A nanobody against a bacterial transcriptional repressor

The target is a transcriptional repressor from bacteria.
Target sequence: MENIEEKLVNLGYKLTKPRVKVLRFLRKTSSTPYSAQDIFKKIQGVDLASVYRVLALFNDLEIANEEFFGKEKKYCLATNPHHHVVCRRCGKTKMVECDHDYGNKFQNFSDIRHQLILTGICNKCK
Starting nanobody, the first working design: QVQLQESGGGLVQAGGSLRLSCAASGSTSSIFQMGWYRQAPGKEREQVAGIFDDGYTYYADSVKGRFTISRDNDTVYLQMNSLKPEDTAVYYCAADLDEGGDRPSDFDYWGQGTQVTVSS

Structure prediction before any mutation:
């Protein structure tokens, strides 16, 4: 497992309080996705605008995955390629491993990324 | 208010060792991280190492394996082994507080710096 703090330092980014607090939260919550507002509510000493800026940076650096759950952006730590399945009734979310690779299939495009949200009904909501 | 005082700099031969100290004073109970930066002449200040309030440490690739950061109460140390001429710089101690401002490019408090010179 790569040390993300050292990755940031080696790329020339200072480990400022907003960056460290958001990173610690994402690491603690594993692959569970959270919105910027949820993250803001759960950490202290960092304003909401800073949370957005840090998450944008982390997504650009592939430290965090940005996923759309409807119209809402949610974030999780970018450990292994993965996606989520969400219960349409209660919002229960589980990680699903990604086995898709589109990175080399298109000429004239680079840095290809994909997003996949599966929806269904969990056993408790049947 | 936090004040930081560095010490331990000096002149050393390549391959040698130095130990830097940074004593924090004032309202230190809310310090959530401390770290070391360095600035060589004509270059930008760069992060060297840091330590969080829970003891987790991190290092720049250029010093990893050679430098060790540690903390004893309000004093942070940087043990520098296998020094190279490229390590020549002014070394600065820095600290962030748990309740401080939001400044992504700077720490809340800085020391005055201590010179480290490594001769070949």
């Amino acid at each position: 497992m790569e040390n993300i703090e050292e990755k940031l330092v080696n790329l020339g980014y200072k480990l400022t309080k907003p960056r460290v607090k958001v990173l610690r939260f994402l690491r603690k919550t594993s692959s569970t996705p959270y919105s910027a507002q949820d993250i803001f509510k759960k950490i202290q000493g960092v304003d909401l605008a800073s949370v957005y800026r840090v998450l944008a940076l982390f997504n650009d650096l592939e430290i965090a995955n940005e996923e759309f759950f409807g119209k809402e952006k949610k974030y999780c730590l970018a450990t292994n390629p993965h996606h989520h399945v969400v219960c349409r009734r209660c919002g229960k979310t589980k990680m699903v491993e990604c086995d898709h690779d589109y990175g080399n299939k298109f000429q004239n495009f680079s840095d290809i990324r994909h997003q996949l949200i599966l929806t269904g009904i969990c056993n408790k909501c049947k | 208010q936090v004040q930081l005082q560095e010490s331990g700099g000096g002149l050393v031969q390549a391959g040698g060792s130095l130990r830097l100290s940074c004593a924090a004073s004032g309202s230190t109970s809310s310090i959530f991280q401390m770290g070391w930066y360095r600035q060589a002449p004509g270059k930008e200040r760069e992060q060297v190492a840091g330590i969080f309030d829970d003891g987790y440490t991190y290092y720049a690739d250029s010093v990893k394996g050679r430098f060790t950061i540690s903390r004893d109460n309000d004093t942070v140390y940087l043990q520098m082994n296998s020094l190279k001429p490229e390590d020549t710089a002014v070394y600065y101690c820095a600290a962030d507080l748990d309740e401080g401002g939001d400044r992504p490019s700077d720490f809340d408090y800085w020391g005055q710096g201590t010179q480290v010179t490594v001769s070949s």
Nothing here was tested in the lab: the structures and every effect on binding are computed by a model.

1. Position 56, counting straight along the nanobody chain, lies in CDR2. Choose one label for Y56K: beneficial, detrimental, or neutral. Beneficial, by prediction: a plain gain, so K56 joins the working design. Y56 hydrogen-bonds to the target's N3 and E5 and packs against E5. K56 gives up both hydrogen bonds but still packs on E5, though it also sits near R27, which is positive like itself. Nearby, the backbone of T57 now bonds to N3 and that of Y59 to N10. A long, polar side chain may simply suit acidic E5 better than an aromatic ring does.

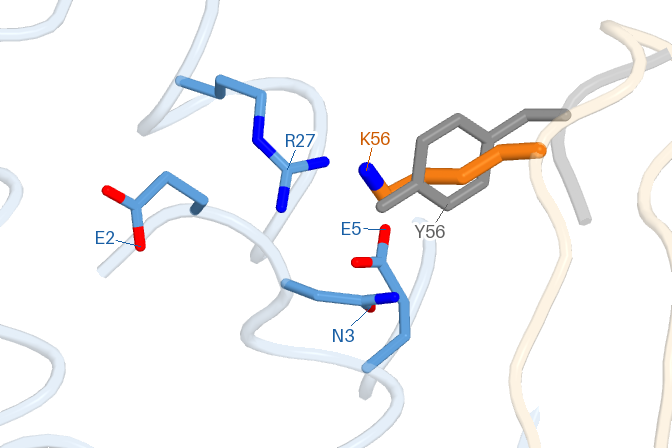
Close-up of Y56K, with the old side chain in gray, the new one in orange and the target's E2, N3, E5 and R27 in blue. These views use one predicted model apiece and draw its polar contacts as dashes; a bond that most other predictions lack is treated as absent in the text.

2. Next comes CDR3, where E99 becomes the slightly shorter aspartate. Is E99D a neutral change as far as binding goes? Yes, neutral, according to the model, and the working design keeps E99. Neither side chain has a steady contact with the target. The mutation also preserves the negative charge, so there is little reason to expect a difference in either direction.

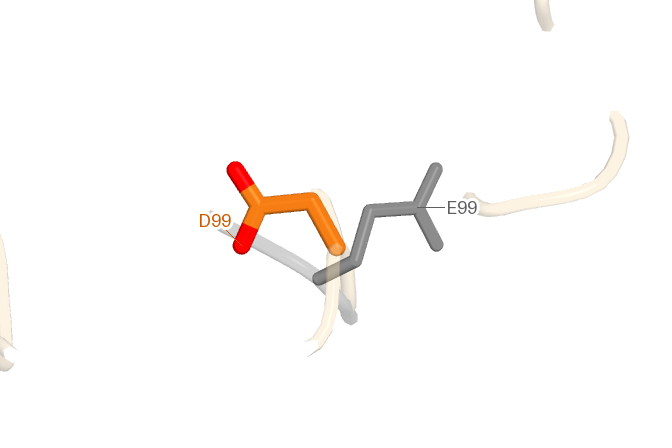
Close-up of E99D, where no target residue is close enough to be drawn.

3. Back in CDR2, Y58 is exchanged for histidine, a smaller and more polar ring. Is Y58H likely to be harmful to binding? Yes, likely harmful: the predicted loss is large, and Y58 stays. In the working design, Y58 packs across the target's E5, E6, V9 and L15. H58 keeps only E6 and L15, and the backbone hydrogen bond from neighboring Y59 to N10 disappears as well. The smaller ring probably cannot cover the same surface, which includes greasy V9.

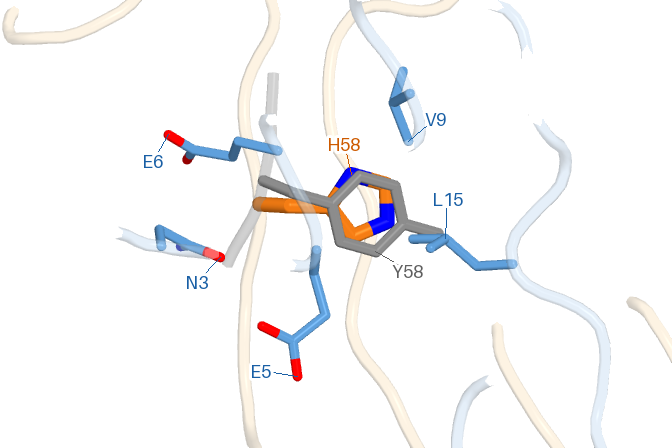
Close-up of Y58H beside the target's N3, E5, E6, V9 and L15.

4. D102, in CDR3, lies near the target's D47, so two negative charges face each other. Choose one label for D102W: beneficial, detrimental, or neutral. Neutral, the model suggests, and D102 remains. The variant removes the like-charge pairing, yet W102 finds no steady contact of its own. Relieving that repulsion seems to be worth little here, and a large aromatic side chain adds nothing the model rewards.

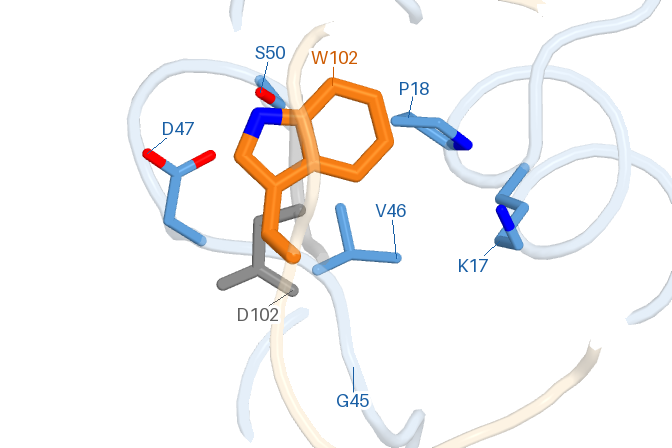
Close-up of D102W beside the target's K17, P18, G45, V46, D47 and S50.

5. The same position can also take a smaller greasy residue. Is D102L a neutral change as far as binding goes? Yes, neutral again in the prediction, so the working design is unchanged. Unlike the tryptophan, L102 does pack on D47, and elsewhere K56 picks up a salt bridge with E5. Neither contact moves the outcome. Leucine against a charged aspartate is not an especially good match, which may be why the added packing counts for so little.

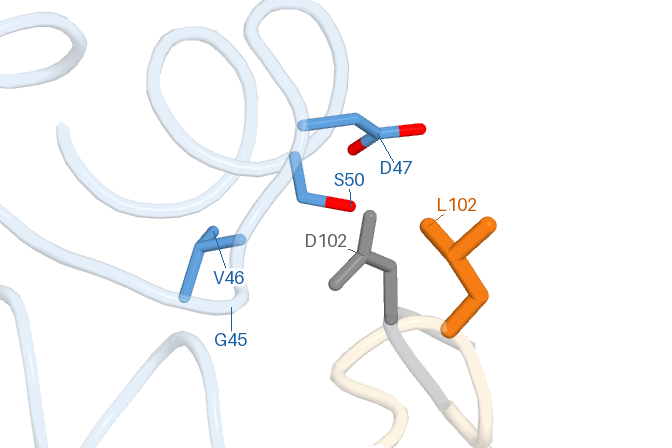
Close-up of D102L beside the target's G45, V46, D47 and S50.

6. F52, in CDR2, packs on the target. Is F52L likely to be harmful to binding? No, likely beneficial: the model predicts a plain gain, and L52 is carried forward. The contacts alone would not have suggested it. F52 touches E5, L15 and V20, whereas L52 keeps only V20, and F32 loses its packing on R24. One possible reason is that a smaller, purely greasy side chain is a better match for V20, but the contacts do not settle it.

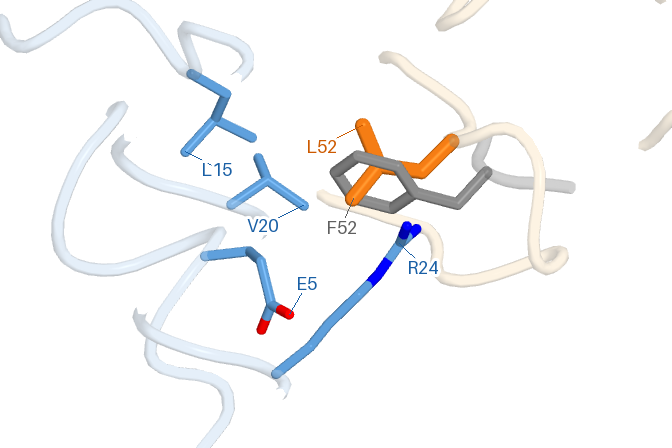
Close-up of F52L beside the target's E5, L15, V20 and R24.

7. K56, now part of the working design, is replaced by asparagine, which is shorter and uncharged. Choose one label for K56N: beneficial, detrimental, or neutral. Neutral, as predicted, so the lysine stays. K56 packs on E5 and forms a salt bridge with it, while sitting close to the like-charged R27. N56 has a hydrogen bond to E5 instead, and it no longer crowds R27. F32 and Y58 also gain some packing. A polar group facing E5 seems to be enough, with or without a positive charge.

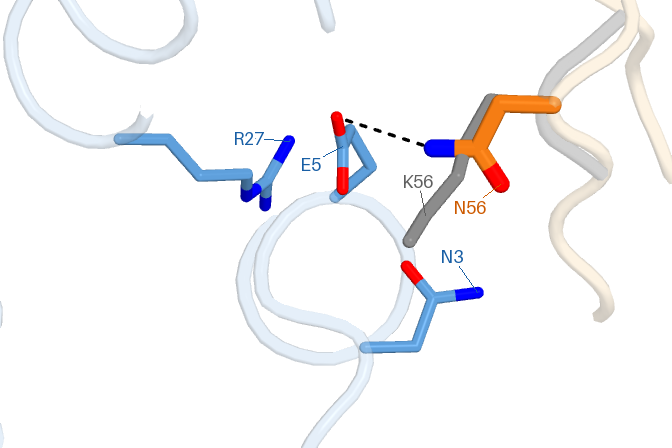
Close-up of K56N beside the target's N3, E5 and R27.

8. L52 now gives way to histidine. Is L52H a neutral change as far as binding goes? No, it's detrimental, and the predicted loss is large; L52 is kept. On paper the variant gains contacts: H52 packs on both E5 and V20, F32 reaches K21 and R24, and Y58 reaches E5. But the whole binder also shifts on the target. A polar ring is probably a poor partner for greasy V20, and a longer tally of contacts does not make up for it.

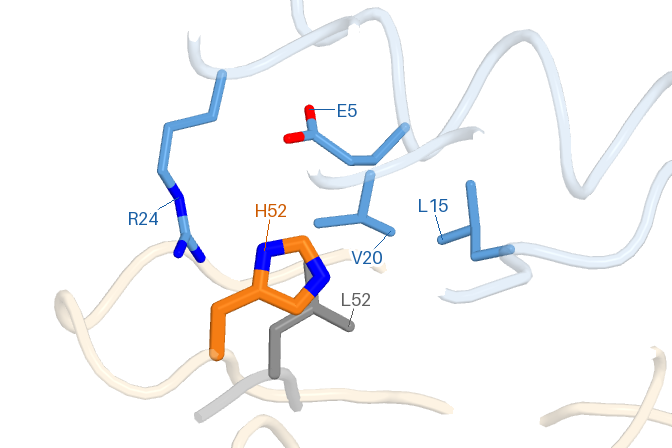
Close-up of L52H beside the target's E5, L15, V20 and R24.

9. In CDR1, the side chain of Q33 hydrogen-bonds to the backbone of the target's L15. Is Q33Y likely to be harmful to binding? Yes, likely harmful, with a plain predicted loss, so the glutamine stays. Y33 makes no steady contact with the target in the model. Tyrosine can form hydrogen bonds too, but it is bulkier than glutamine and may not fit the same spot. The loss of the bond to L15 is the clearest change on view.

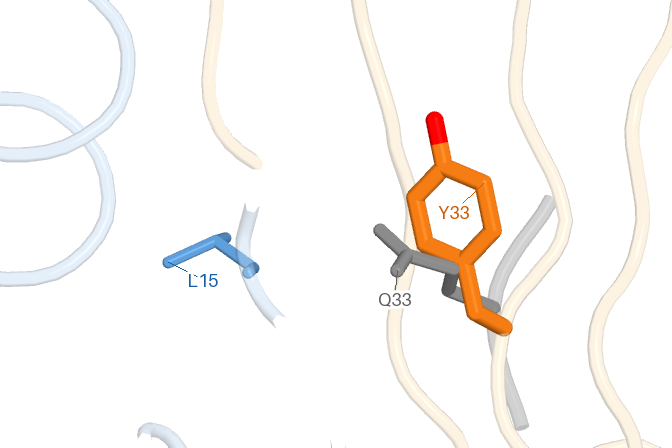
Close-up of Q33Y beside the target's L15.

10. Its neighbor F32 is also in CDR1, and here it becomes leucine. Choose one label for F32L: beneficial, detrimental, or neutral. Neutral, on the model's estimate, and F32 remains. The phenylalanine packs on the target's K17 and V20; L32 holds both and adds K21. L52 and Y58 each gain packing on E5, and D96 on K17, again without a predicted benefit. Both side chains are greasy, which may be what matters beside V20, rather than the aromatic ring.

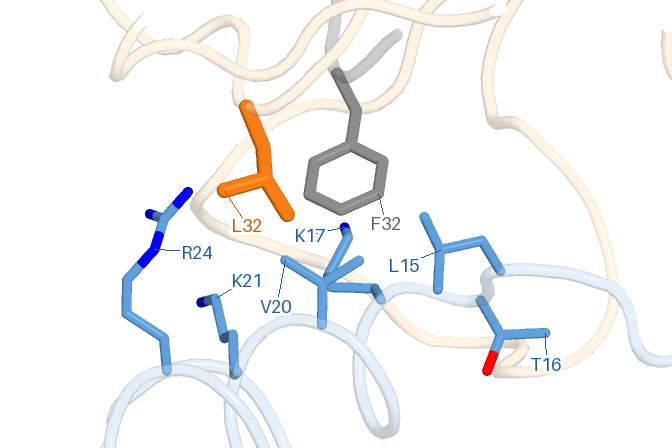
Close-up of F32L beside the target's L15, T16, K17, V20, K21 and R24.

11. Y58 is tried once more, this time as a long, charged lysine. Is Y58K a neutral change as far as binding goes? No, it's detrimental, with a large predicted loss, and the tyrosine is retained. Y58 packs on E6, V9 and L15 in the working design. With K58, the model cannot settle on a trustworthy placement for the binder, so there are no new contacts to read. A charged chain is likely to be a poor substitute for an aromatic ring against V9 and L15, even with acidic E6 nearby.

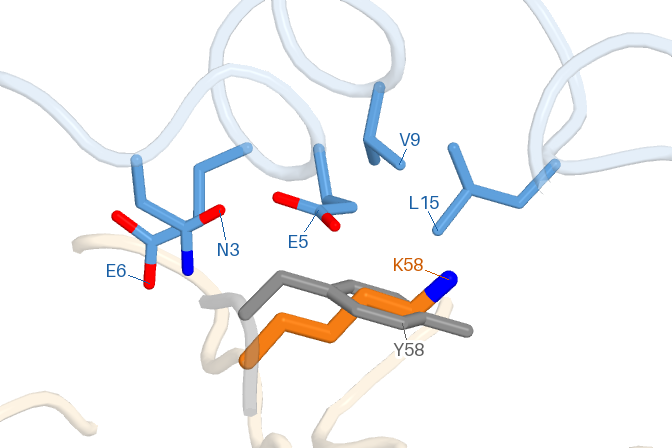
Close-up of Y58K beside the target's N3, E5, E6, V9 and L15.

12. G100, in CDR3, has no side chain to offer and only a marginal contact with the target's K17. Is G100W likely to be harmful to binding? No, likely neutral, so the working design keeps its glycine. W100 packs on G45, a new contact that brings no predicted gain. Glycine presents very little surface to pack against, which may explain why so large a side chain earns nothing there.

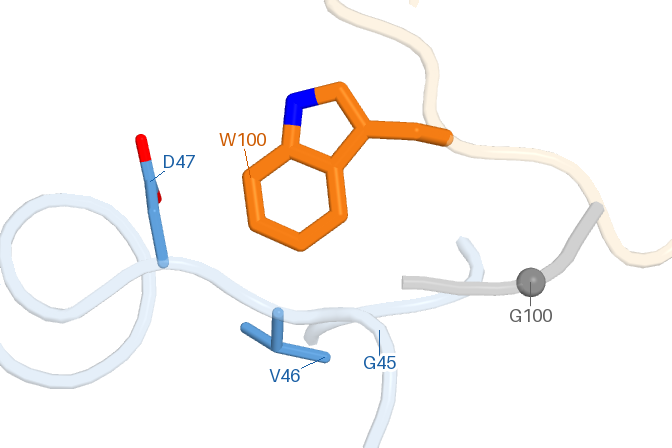
Close-up of G100W, with the old binder laid onto the new pose, beside the target's G45, V46 and D47.

13. At position 56, the charge is now reversed. Choose one label for K56D: beneficial, detrimental, or neutral. Detrimental, the model predicts, by a plain margin, and K56 stays. The lysine packs on E5 and pairs with its negative charge. D56 brings a second negative charge close to E5 and loses the packing, while F107 gains a contact with K14 elsewhere. Repulsion between D56 and E5 is the likely cause, since uncharged asparagine at this position did no predicted harm.

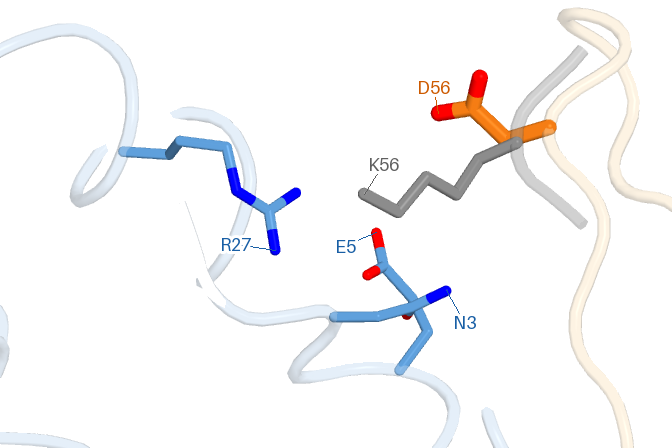
Close-up of K56D beside the target's N3, E5 and R27.

14. D98, in CDR3, packs on the target's K17, and glycine would remove its side chain altogether. Is D98G a neutral change as far as binding goes? No, it's beneficial: a plain predicted gain, and G98 enters the working design. This is surprising, because a negative charge near a lysine ought to help. G98 hardly meets K17 at all. The one new contact is a hydrogen bond from the backbone of D106 to K14, which may contribute, but the contacts do not really explain the result.

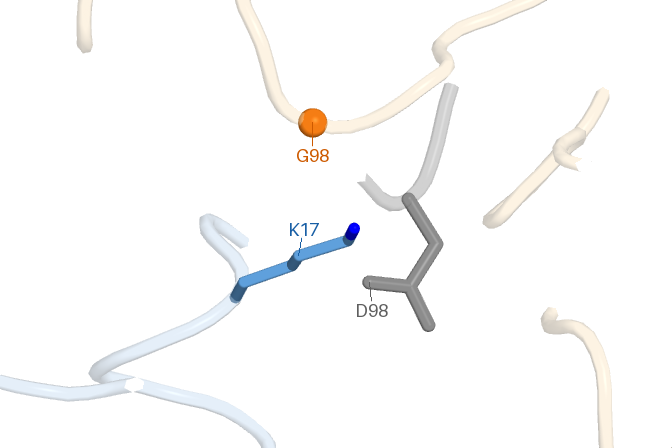
Close-up of D98G, with the old binder laid onto the new pose, beside the target's K17.

15. That same D106, also in CDR3, now loses its own side chain. Is D106G likely to be harmful to binding? No, likely neutral, and the working design keeps D106. The hydrogen bond to K14 is there before and after the mutation. That makes sense, because it comes from the backbone of residue 106, which glycine also has. The aspartate's negative charge, though near a lysine, appears to add little.

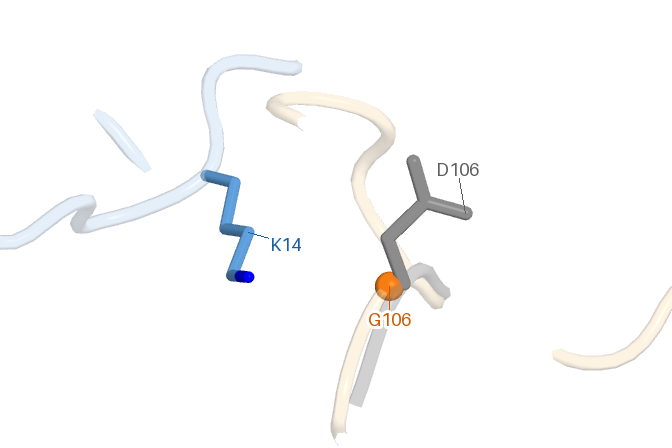
Close-up of D106G beside the target's K14.

16. Finally, K56 is swapped for the other long, positively charged residue. Choose one label for K56R: beneficial, detrimental, or neutral. Neutral, by the model's reckoning, so K56 stays. Both side chains pack on E5, and both sit near the like-charged R27. R56 also shows a salt bridge with E5 that K56 lacks in this comparison, yet no gain is predicted. The two are similar in charge and reach, so a similar result is reasonable.

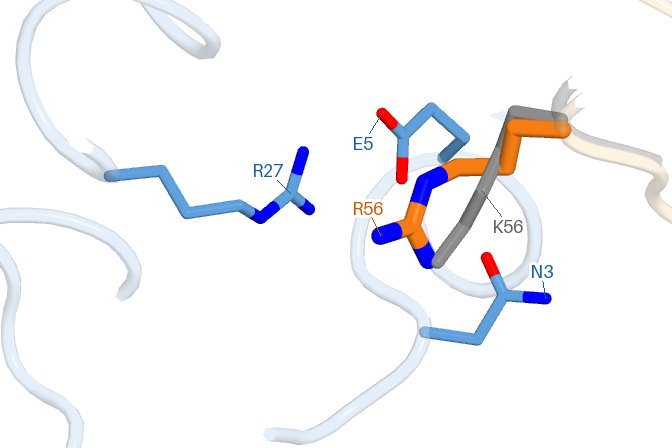
Close-up of K56R beside the target's N3, E5 and R27.

The best design overall carries Y56K, F52L and D98G, and it is predicted to bind far better than the starting nanobody.
Final design: QVQLQESGGGLVQAGGSLRLSCAASGSTSSIFQMGWYRQAPGKEREQVAGILDDGKTYYADSVKGRFTISRDNDTVYLQMNSLKPEDTAVYYCAADLGEGGDRPSDFDYWGQGTQVTVSS

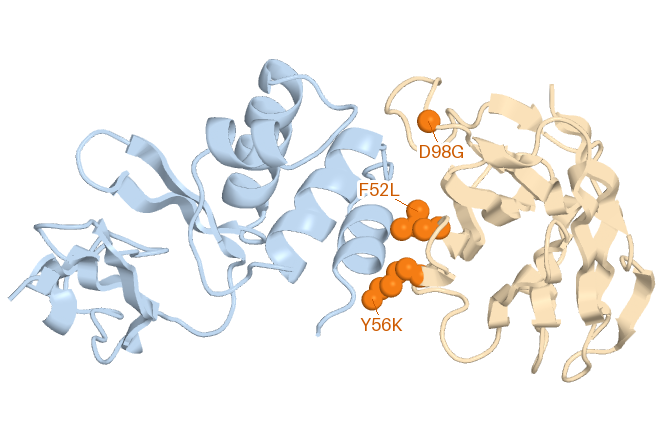
The whole final complex, with the target in pale blue, the binder in pale orange and the side chains that differ from the start as orange spheres.

What does this target want from a binder? The predictions favor matching each patch of its surface in kind. Y58 looks the most demanding: it covers E6, V9 and L15, and both histidine and lysine there are predicted to be very costly. Keep the tyrosine. Position 52, facing V20, favors a greasy side chain, with leucine ahead of phenylalanine and histidine far behind. Position 32, which also meets V20, accepts either phenylalanine or leucine. Position 33 favors glutamine, whose side chain reaches the backbone of L15.

Position 56 faces acidic E5. Lysine, arginine and asparagine come out level there, and lysine is ahead of tyrosine, so a polar side chain without a negative charge is the safer choice. Aspartate is the one to avoid.

In CDR3, glycine is favored over aspartate at 98, for reasons that remain unclear. The changes tried at 99, 100, 102 and 106 make no predicted difference, so extra bulk near G45 and D47 is not a promising investment.

Other modelled contacts were never varied: D53 and D54 form salt bridges with R24, K64 with E6 and D96 with K14, while D61 hydrogen-bonds to N10. Their charges and polarity suit their partners, so keeping them is sensible, though their worth is untested even in the model. Finally, a count of contacts is a weak guide: L52H gains several and is predicted to do far worse, while F52L loses some and is predicted to do better.